# Fitting an antibody to a charged patch on a GRAM domain

Burying a hydrophobic side chain is usually favorable, while stripping water from a charge is costly unless a partner replaces it. This site on a GRAM domain-containing protein from Marinilactibacillus presents both at once: valine, leucine and isoleucine lie on strands among arginines and glutamates, with helices alongside.

Target sequence: MKNKQSALILPPDEKVILEKRANFKYKWYNYIGGKVVLTNKALYFKSHKLNLKKDTTRIVLENIHVLRKGNSLKVIPNRMIVGDREGNEYTFVVTNRNEFYNAVEEQLK

Starting antibody Fv: VH: QVQLVQSGAEVKKPGASVKVSCKASGYTFTNHNIHWVRQAPGQGLEWIGYIVPVNGEPYYNQKFKNRVTMTRDTSTSTAYMELSRLRSEDTAVYYCAREERMKVDNILVMAIWGQGTTLTVSS VL: DIQMTQSPSSLSASVGDRVTITCKASQSADFLGFNLLNWYQQKPGKAPKLLIYAASNLQSGVPSRFSGSGSGTDFTLTISPVQAEDFATYYCQQNYRGDYTFGAGTKLELK

Here is the predicted structure of the unmutated complex.
């Protein structure tokens, strides 16, 4: 199938390590569906929605200050929470969260 | 073992510049950010900024932004801090410190410090 | 504008005492369930040494007689029992939105 929304475009020296479908929350916005993508340099969220003026968020790995696990509805272990040096909070709801979390944690080493 | 070894004491006149070095050993230099912190005689600690060694990007405390330049040389594993237009109140011990990601939720902390470089600025 | 108020500015203690040093921040240190507040020890002529990170976590190699507690804006460093090598100046330090701010310090002196 060749129907793509818009491909995530990376700098030449940046390689995808892992990507998963995710819901994403940043600031006061409600959760937005899309993909979370880990590279050797950054964590990206690419929205599925066509009507967003900004459909890509990039969090440089060097700017991550807090990386933690969380739960939906207190019991569903599917959240990855990222805090950056500027105090911004990013929440990803992702299936098999531990796999993605561990991949991010490895890149932060 | 991880070490940060700084350049020796400096004496400068007002209006001059100083460049302090911080040579890292015992680890992969580009894996950890380097902070600079100073301490005036008899006073507390004041954060100046940090540099990201892998790409050389600095981040400065706004107080110093117009007078400080942070650089590094990855081939010698050395970080540098240059402070220009020196004044007497710049007299202080200048420390470099290595940033660590702690295992508690990957929190970032200034954990390993150099021995300090004494700068005296006098007429 | 972040202010870190340490109390007391100095205190005297004997070996074996329990001492408590406080730090009050003008901005909450809470970030995503962690308090980004650290404690450092500094002896004269020496670089600071990390003791406690994120309010209550003991740094590797630091004796268990050091402990940290608190949340939000109010934090405490406790030394119990005080040993001869603990006479030093203690600093709290907050990470807040890209700013790194130290308290003015608390000097612990031998009585």
């Amino acid at each position: 199938m060749k129907n793509k929304q818009s491909a995530l475009i990376l700098p030449p020296d940046e390689k995808v390590i892992l990507e998963k479908r995710a819901n994403f929350k940043y600031k006061w916005y409600n959760y937005i569906g899309g993909k979370v993508v880990l590279t050797n340099k950054a964590l990206y969220f690419k929205s599925h929605k066509l009507n967003l003026k900004k459909d890509t968020t990039r969090i440089v790995l060097e700017n991550i200050h807090v990386l933690r696990k969380g739960n939906s509805l207190k019991v569903i272990p599917n959240r990855m929470i990222v805090g950056d040096r500027e105090g911004n909070e990013y929440t990803f709801v992702v299936t098999n969260r531990n796999e993605f979390y561990n991949a991010v944690e490895e890149q932060l080493k | 073992q991880v070490q940060l070894v700084q350049s020796g004491a400096e004496v400068k006149k007002p209006g001059a510049s100083v460049k302090v070095s911080c040579k890292a050993s015992g680890y992969t230099f580009t894996n950890h950010n380097i902070h600079w912190v100073r301490q005036a005689p008899g006073q507390g600690l004041e954060w100046i900024g940090y540099i990201v060694p892998v790409n050389g990007e600095p981040y400065y405390n706004q107080k110093f932004k117009n007078r400080v330049t942070m650089t590094r040389d990855t081939s010698t594993s050395t970080a540098y801090m240059e402070l220009s237009r020196l004044r007497s109140e710049d007299t202080a011990v200048y420390y470099c410190a290595r940033e660590e990601r702690m295992k508690v939720d990957n929190i970032l902390v200034m954990a390993i410090w150099g021995q300090g470089t004494t700068l005296t600025v006098s007429s | 504008d972040i202010q870190m108020t340490q109390s007391p500015s100095s205190l005297s203690a004997s070996v074996g005492d329990r001492v408590t040093i406080t730090c009050k921040a003008s901005q909450s240190a809470d970030f995503l369930g962690f308090n980004l507040l650290n404690w450092y020890q500094q002896k004269p002529g020496k670089a600071p040494k990390l003791l406690i990170y994120a309010a209550s976590n003991l740094q590797s190699g630091v004796p268990s007689r050091f402990s940290g507690s608190g949340s939000g804006t109010d934090f405490t460093l406790t030394i119990s029992p005080v040993q001869a090598e603990d006479f030093a100046t203690y600093y709290c330090q907050q990470n807040y939105r890209g700013d790194y701010t130290f308290g003015a310090g608390t000097k612990l002196e031998l009585k």

Every structure and outcome here is computed, with nothing measured in a lab. The prefixes H: and L: mark the antibody's heavy and light chains, and unprefixed residues belong to the target. Numbering is sequential along each chain. Each mutant is made from the running best and compared with it.

## Around Glu62 and Arg85

What happens on changing H:asparagine 33 to phenylalanine and L:arginine 97 to lysine? The asparagine, in CDR-H1, only grazes Glu62 and Arg85, while the arginine, in CDR-L3, rests against Glu86.

Prediction: The modelled interaction gets stronger, and this becomes the running best. H:Phe33 lies against Glu62 and Arg85, where H:Val52 and H:Tyr50 lose their packing, and L:Lys97 still meets Glu86. The ring plausibly covers the carbon stems of the charged side chains, though neither change is tested alone.

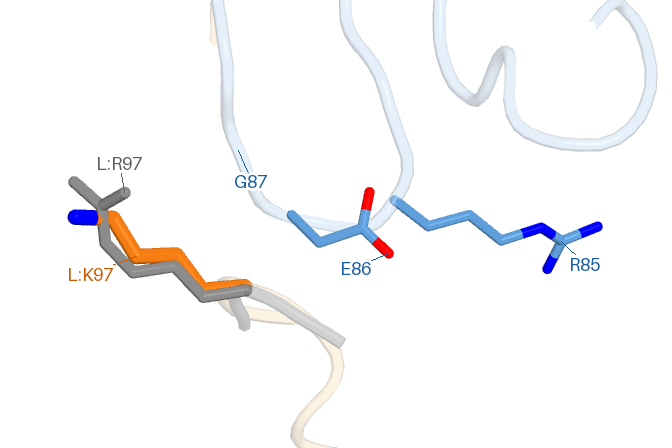
L:arginine 97 to lysine near Arg85 and Glu86, with the old side chain gray, the new one orange and target residues blue. In every panel, a dashed line is a polar contact in that particular model; the text counts only contacts that most of the models share.

How about H:glutamate 99 to aspartate with L:leucine 32 to glutamine? The glutamate, in CDR-H3, forms a salt bridge with Arg85. The leucine, in CDR-L1, touches Val66, Ile81 and Glu89, and its backbone hydrogen-bonds to Arg68.

Prediction: The pair is expected to be severely damaging, and no reliable pose emerges. Aspartate may fall short of Arg85, and glutamine may be too polar for the hydrophobic patch.

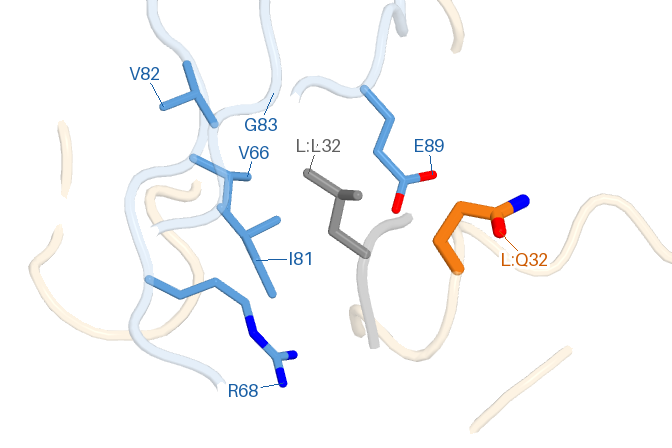
L:leucine 32 to glutamine, overlaid on the earlier pose, near Val66, Ile81 and Glu89.

What if the changes are H:valine 52 to histidine and H:leucine 108 to histidine? The valine, in CDR-H2, brushes Glu62, and the leucine, in CDR-H3, leans on His65.

Prediction: The modelled interaction gets weaker. The pose is too uncertain to show new contacts, but rigid, polar rings may fit poorly in one or both places.

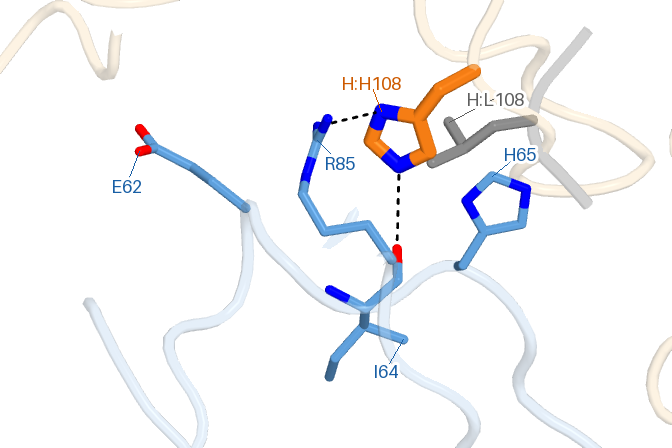
H:leucine 108 to histidine near Ile64, His65 and Arg85.

## CDR-H3 and CDR-L1 along the strands

What does H:glutamate 99 to aspartate do alongside H:arginine 101 to glutamine? The glutamate pairs with Arg85, while the antibody's arginine hydrogen-bonds to the Ile64 backbone and touches the target's Leu108.

Prediction: A much weaker modelled interaction results, without a dependable pose. Both side chains shorten, so either could lose its reach.

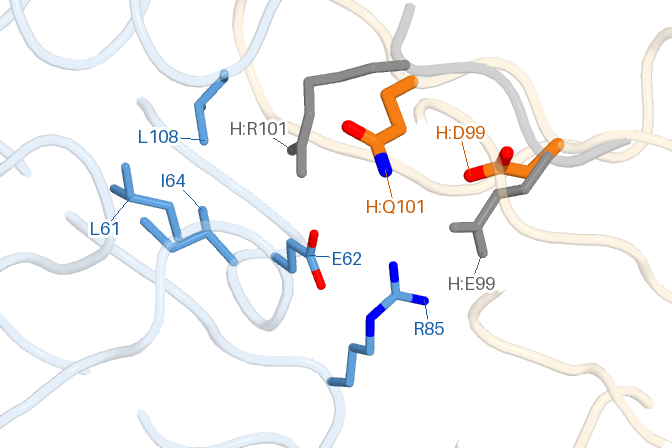
H:arginine 101 to glutamine and H:glutamate 99 to aspartate, overlaid on the earlier pose, near Ile64, Arg85 and Leu108.

How do H:asparagine 106 to glutamate and L:phenylalanine 31 to methionine fare? The asparagine contacts Leu67 and Leu108 and hydrogen-bonds to Glu105. The phenylalanine covers Val66, Gly83, Gly87 and Asn88.

Prediction: This mutant is predicted to be very damaging and cannot be placed with confidence. Repulsion between the new glutamate and Glu105 is a likely cause, although methionine may contribute.

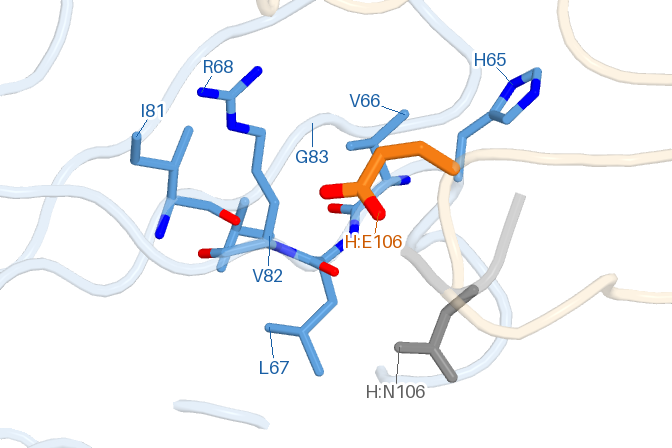
H:asparagine 106 to glutamate, overlaid on the earlier pose, near Val66, Leu67 and Arg68.

What follows from H:glutamate 99 to glutamine, H:aspartate 105 to threonine and L:leucine 32 to tryptophan? The glutamate bridges to Arg85, and the leucine sits on the Val66 and Ile81 patch. The aspartate touches Arg68 and shares a backbone hydrogen bond with Leu67.

Prediction: The modelled interaction gets far weaker, leaving the pose unresolved. Removing two negative charges near arginines could be responsible, as could tryptophan's bulk.

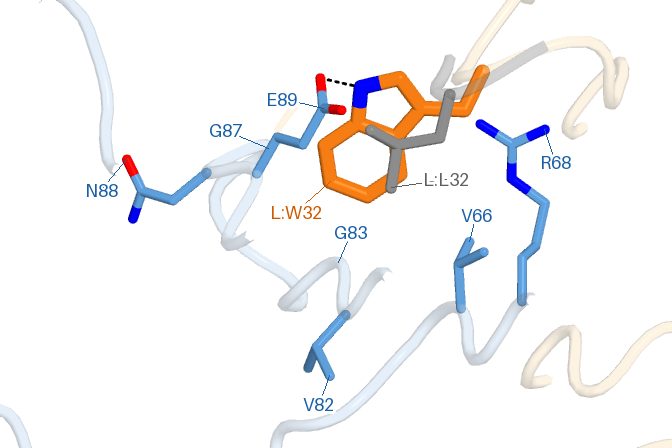
L:leucine 32 to tryptophan near Val66, Arg68 and Glu89.

What about H:aspartate 105 to proline with H:asparagine 106 to valine? Both original residues contact Leu67, and they also reach Arg68 and Glu105, respectively.

Prediction: The combination is computed to be highly damaging, with no trustworthy pose. Proline lacks a backbone NH and valine's side chain cannot hydrogen-bond, so the loop probably loses polar contacts, its shape or both.

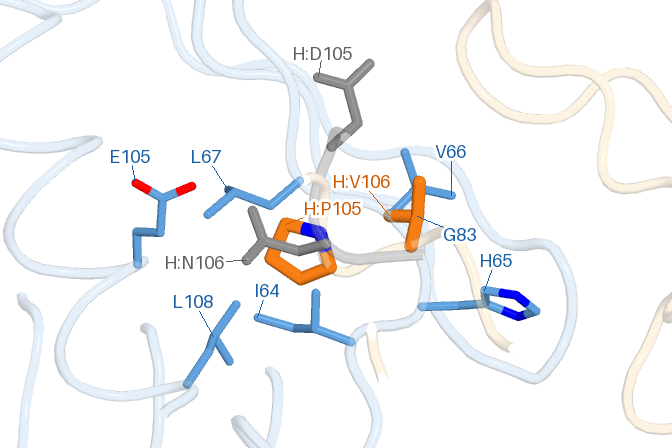
H:aspartate 105 to proline and H:asparagine 106 to valine, overlaid on the earlier pose, near Leu67, Glu105 and Leu108.

## From Glu62 to the Val66 patch

What comes of H:valine 54 to lysine, H:asparagine 55 to threonine and L:phenylalanine 34 to valine? In CDR-H2, the valine skims Glu62 and the asparagine has no lasting target contact. The phenylalanine lies against Arg68.

Prediction: The trio is predicted to be highly advantageous and joins the running best. H:Lys54 forms a salt bridge with Glu62, H:Thr55 stays unengaged, and L:Val34 still meets Arg68. L:Phe31 gains Glu89, while L:Asn95 stops packing against His65. The new charge pair may help, but its share cannot be separated.

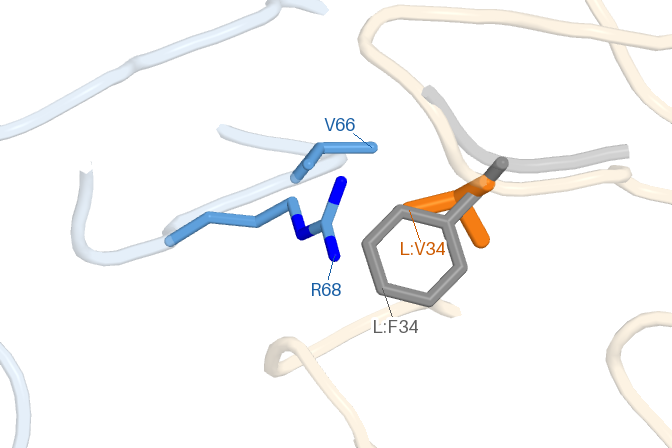
L:phenylalanine 34 to valine beside Val66 and Arg68.

How does the interface respond to H:leucine 108 to valine and L:phenylalanine 31 to histidine? The leucine rests on His65, and the phenylalanine now spans Val66, Gly83, Gly87 and Glu89.

Prediction: The modelled interaction weakens. H:Val108 hardly reaches His65, and L:His31 loses Val66 while gaining a hydrogen bond to the Asn88 backbone. Looser packing against His65 is one plausible cause.

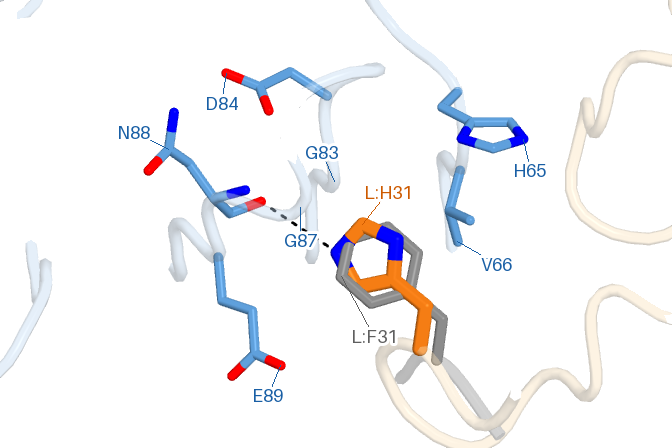
L:phenylalanine 31 to histidine among Val66, Gly83, Gly87, Asn88 and Glu89.

What is the effect of H:valine 52 to serine with L:leucine 32 to valine? The heavy-chain valine only grazes Glu62, while the leucine contacts Val66, Ile81, Glu89 and, through its backbone, Arg68.

Prediction: A stronger modelled interaction makes this the running best. H:Ser52 hydrogen-bonds to Glu62, and L:Val32 keeps leucine's contacts, although H:Lys54 loses its salt bridge and L:Lys97 its packing on Glu86. The smaller side chains may let the loops settle, since L:Phe31 regains Asn88 and L:Asn95 again presses against His65.

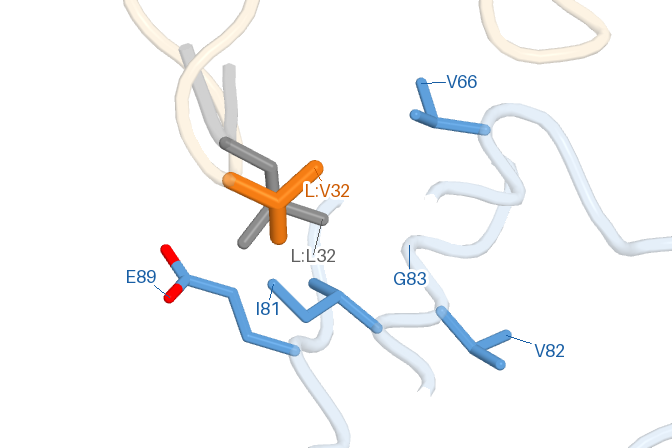
L:leucine 32 to valine beside Val66, Ile81 and Glu89.

What if H:glutamate 99 to isoleucine accompanies L:valine 32 to leucine? The glutamate still pairs with Arg85, and the valine covers Val66, Ile81 and Glu89.

Prediction: These changes are expected to be damaging. L:Leu32 makes the same contacts as valine, but H:Ile99 finds no steady partner, and H:Phe33 slips off Arg85. The missing salt bridge is the likelier cause, despite a new hydrogen bond from H:Tyr50 to Arg85.

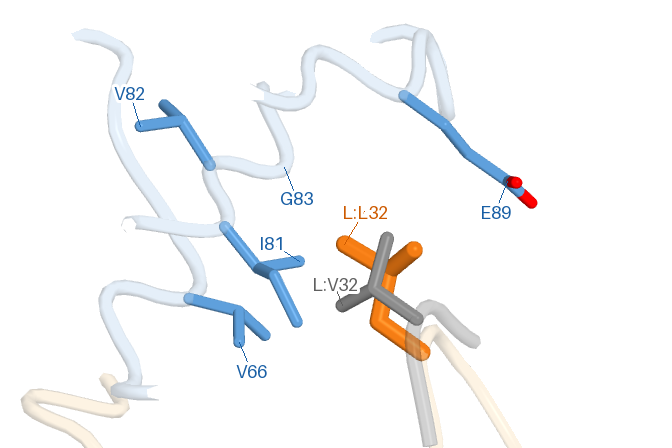
L:valine 32 to leucine beside Val66, Ile81 and Glu89.

## The aromatic contacts of CDR-H1 and CDR-L1

How about H:phenylalanine 33 to leucine and H:isoleucine 107 to tyrosine? The phenylalanine spans Glu62 and Arg85, while the isoleucine brushes His65 and Val66.

Prediction: The pair is predicted to be tolerated, scarcely differing from the running best, which stays. H:Leu33 keeps only Glu62, H:Tyr107 remains peripheral, and some light-chain packing disappears. An aromatic ring at H:33 appears optional.

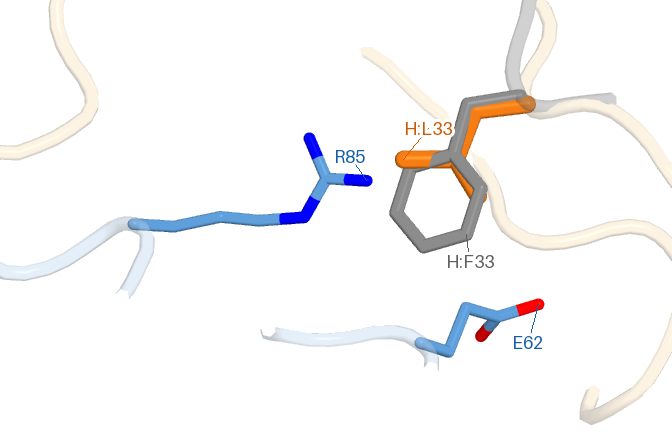
H:phenylalanine 33 to leucine beside Glu62 and Arg85.

What happens with H:serine 52 to glycine and L:phenylalanine 31 to serine? The heavy-chain serine bonds to Glu62, and the phenylalanine covers Val66, Gly83 and Gly87 through Glu89.

Prediction: The modelled interaction is about unchanged, and neither change is kept. The serine's bond to Glu62 vanishes, and L:Ser31 makes only glancing contact. Neighbors may compensate, as L:Val32 adds a backbone hydrogen bond to Glu89 and L:Val34 reaches Val66.

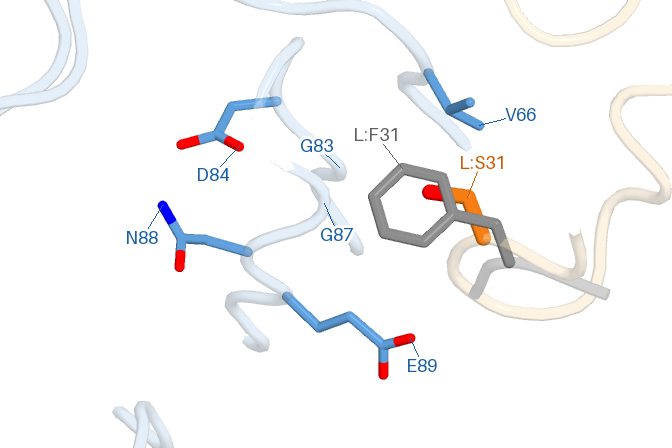
L:phenylalanine 31 to serine near Val66, Gly83 and Glu89.

What do H:phenylalanine 33 to tyrosine, H:lysine 54 to glutamine and H:isoleucine 107 to glutamate do together? The first two residues touch Glu62, the phenylalanine also meets Arg85, and the isoleucine skims His65 and Val66.

Prediction: All three together are expected to be tolerated, leaving the running best in place. H:Tyr33 adds a hydrogen bond to Glu62, while H:Gln54 and H:Glu107 hardly touch the target. H:Asp105 loses a salt bridge to Arg68, and some light-chain packing goes. The contacts do not readily explain the even result.

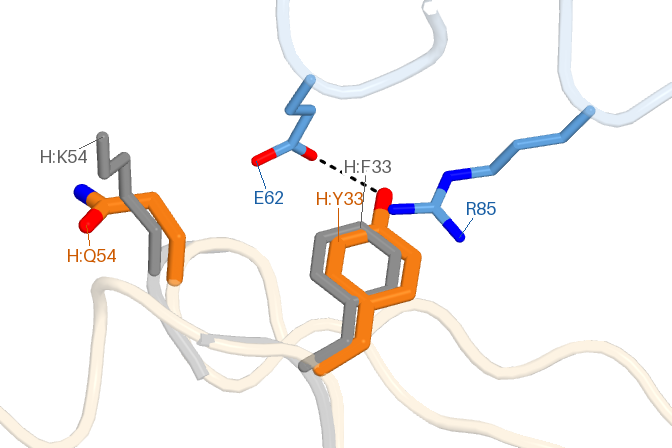
H:phenylalanine 33 to tyrosine and H:lysine 54 to glutamine beside Glu62 and Arg85.

## The whole interface

The best design overall carries H:Phe33, H:Ser52, H:Lys54, H:Thr55, L:Val32, L:Val34 and L:Lys97. Its interface is confidently modelled, and its predicted interaction is much stronger than the starting antibody's.

Its sequence: VH: QVQLVQSGAEVKKPGASVKVSCKASGYTFTNHFIHWVRQAPGQGLEWIGYISPKTGEPYYNQKFKNRVTMTRDTSTSTAYMELSRLRSEDTAVYYCAREERMKVDNILVMAIWGQGTTLTVSS VL: DIQMTQSPSSLSASVGDRVTITCKASQSADFVGVNLLNWYQQKPGKAPKLLIYAASNLQSGVPSRFSGSGSGTDFTLTISPVQAEDFATYYCQQNYKGDYTFGAGTKLELK

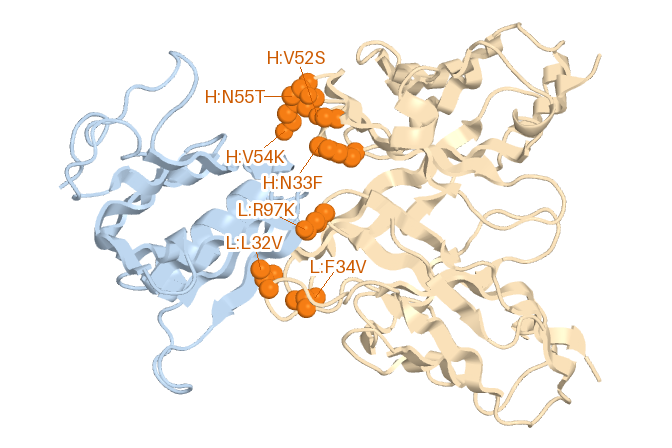
The final complex, with the target pale blue, the antibody pale orange and side chains that differ from the start as orange spheres.

Because changes always come in groups, single-position preferences are inferences. The predictions favor a CDR-H3 with glutamate at H:99 to reach Arg85, arginine at H:101 for the Ile64 backbone, aspartate at H:105 by Leu67 and Arg68, a neutral amide at H:106 for Tyr101 and Glu105, and leucine at H:108 against His65.

Around that core, they favor compact aliphatic residues at L:32 and L:34, an aromatic residue or leucine at H:33, a small residue at H:52, and lysine or glutamine at H:54. L:Asn95 and the L:Gly98 backbone add hydrogen bonds to His65 and Arg85. H:107 accepts variety, and L:31 can shrink despite its broad contact. The predictions argue against shortening or neutralizing CDR-H3's charged contacts, putting proline where its backbone pairs with the strand, placing an acid beside Glu105, or giving L:32 a polar or very bulky side chain.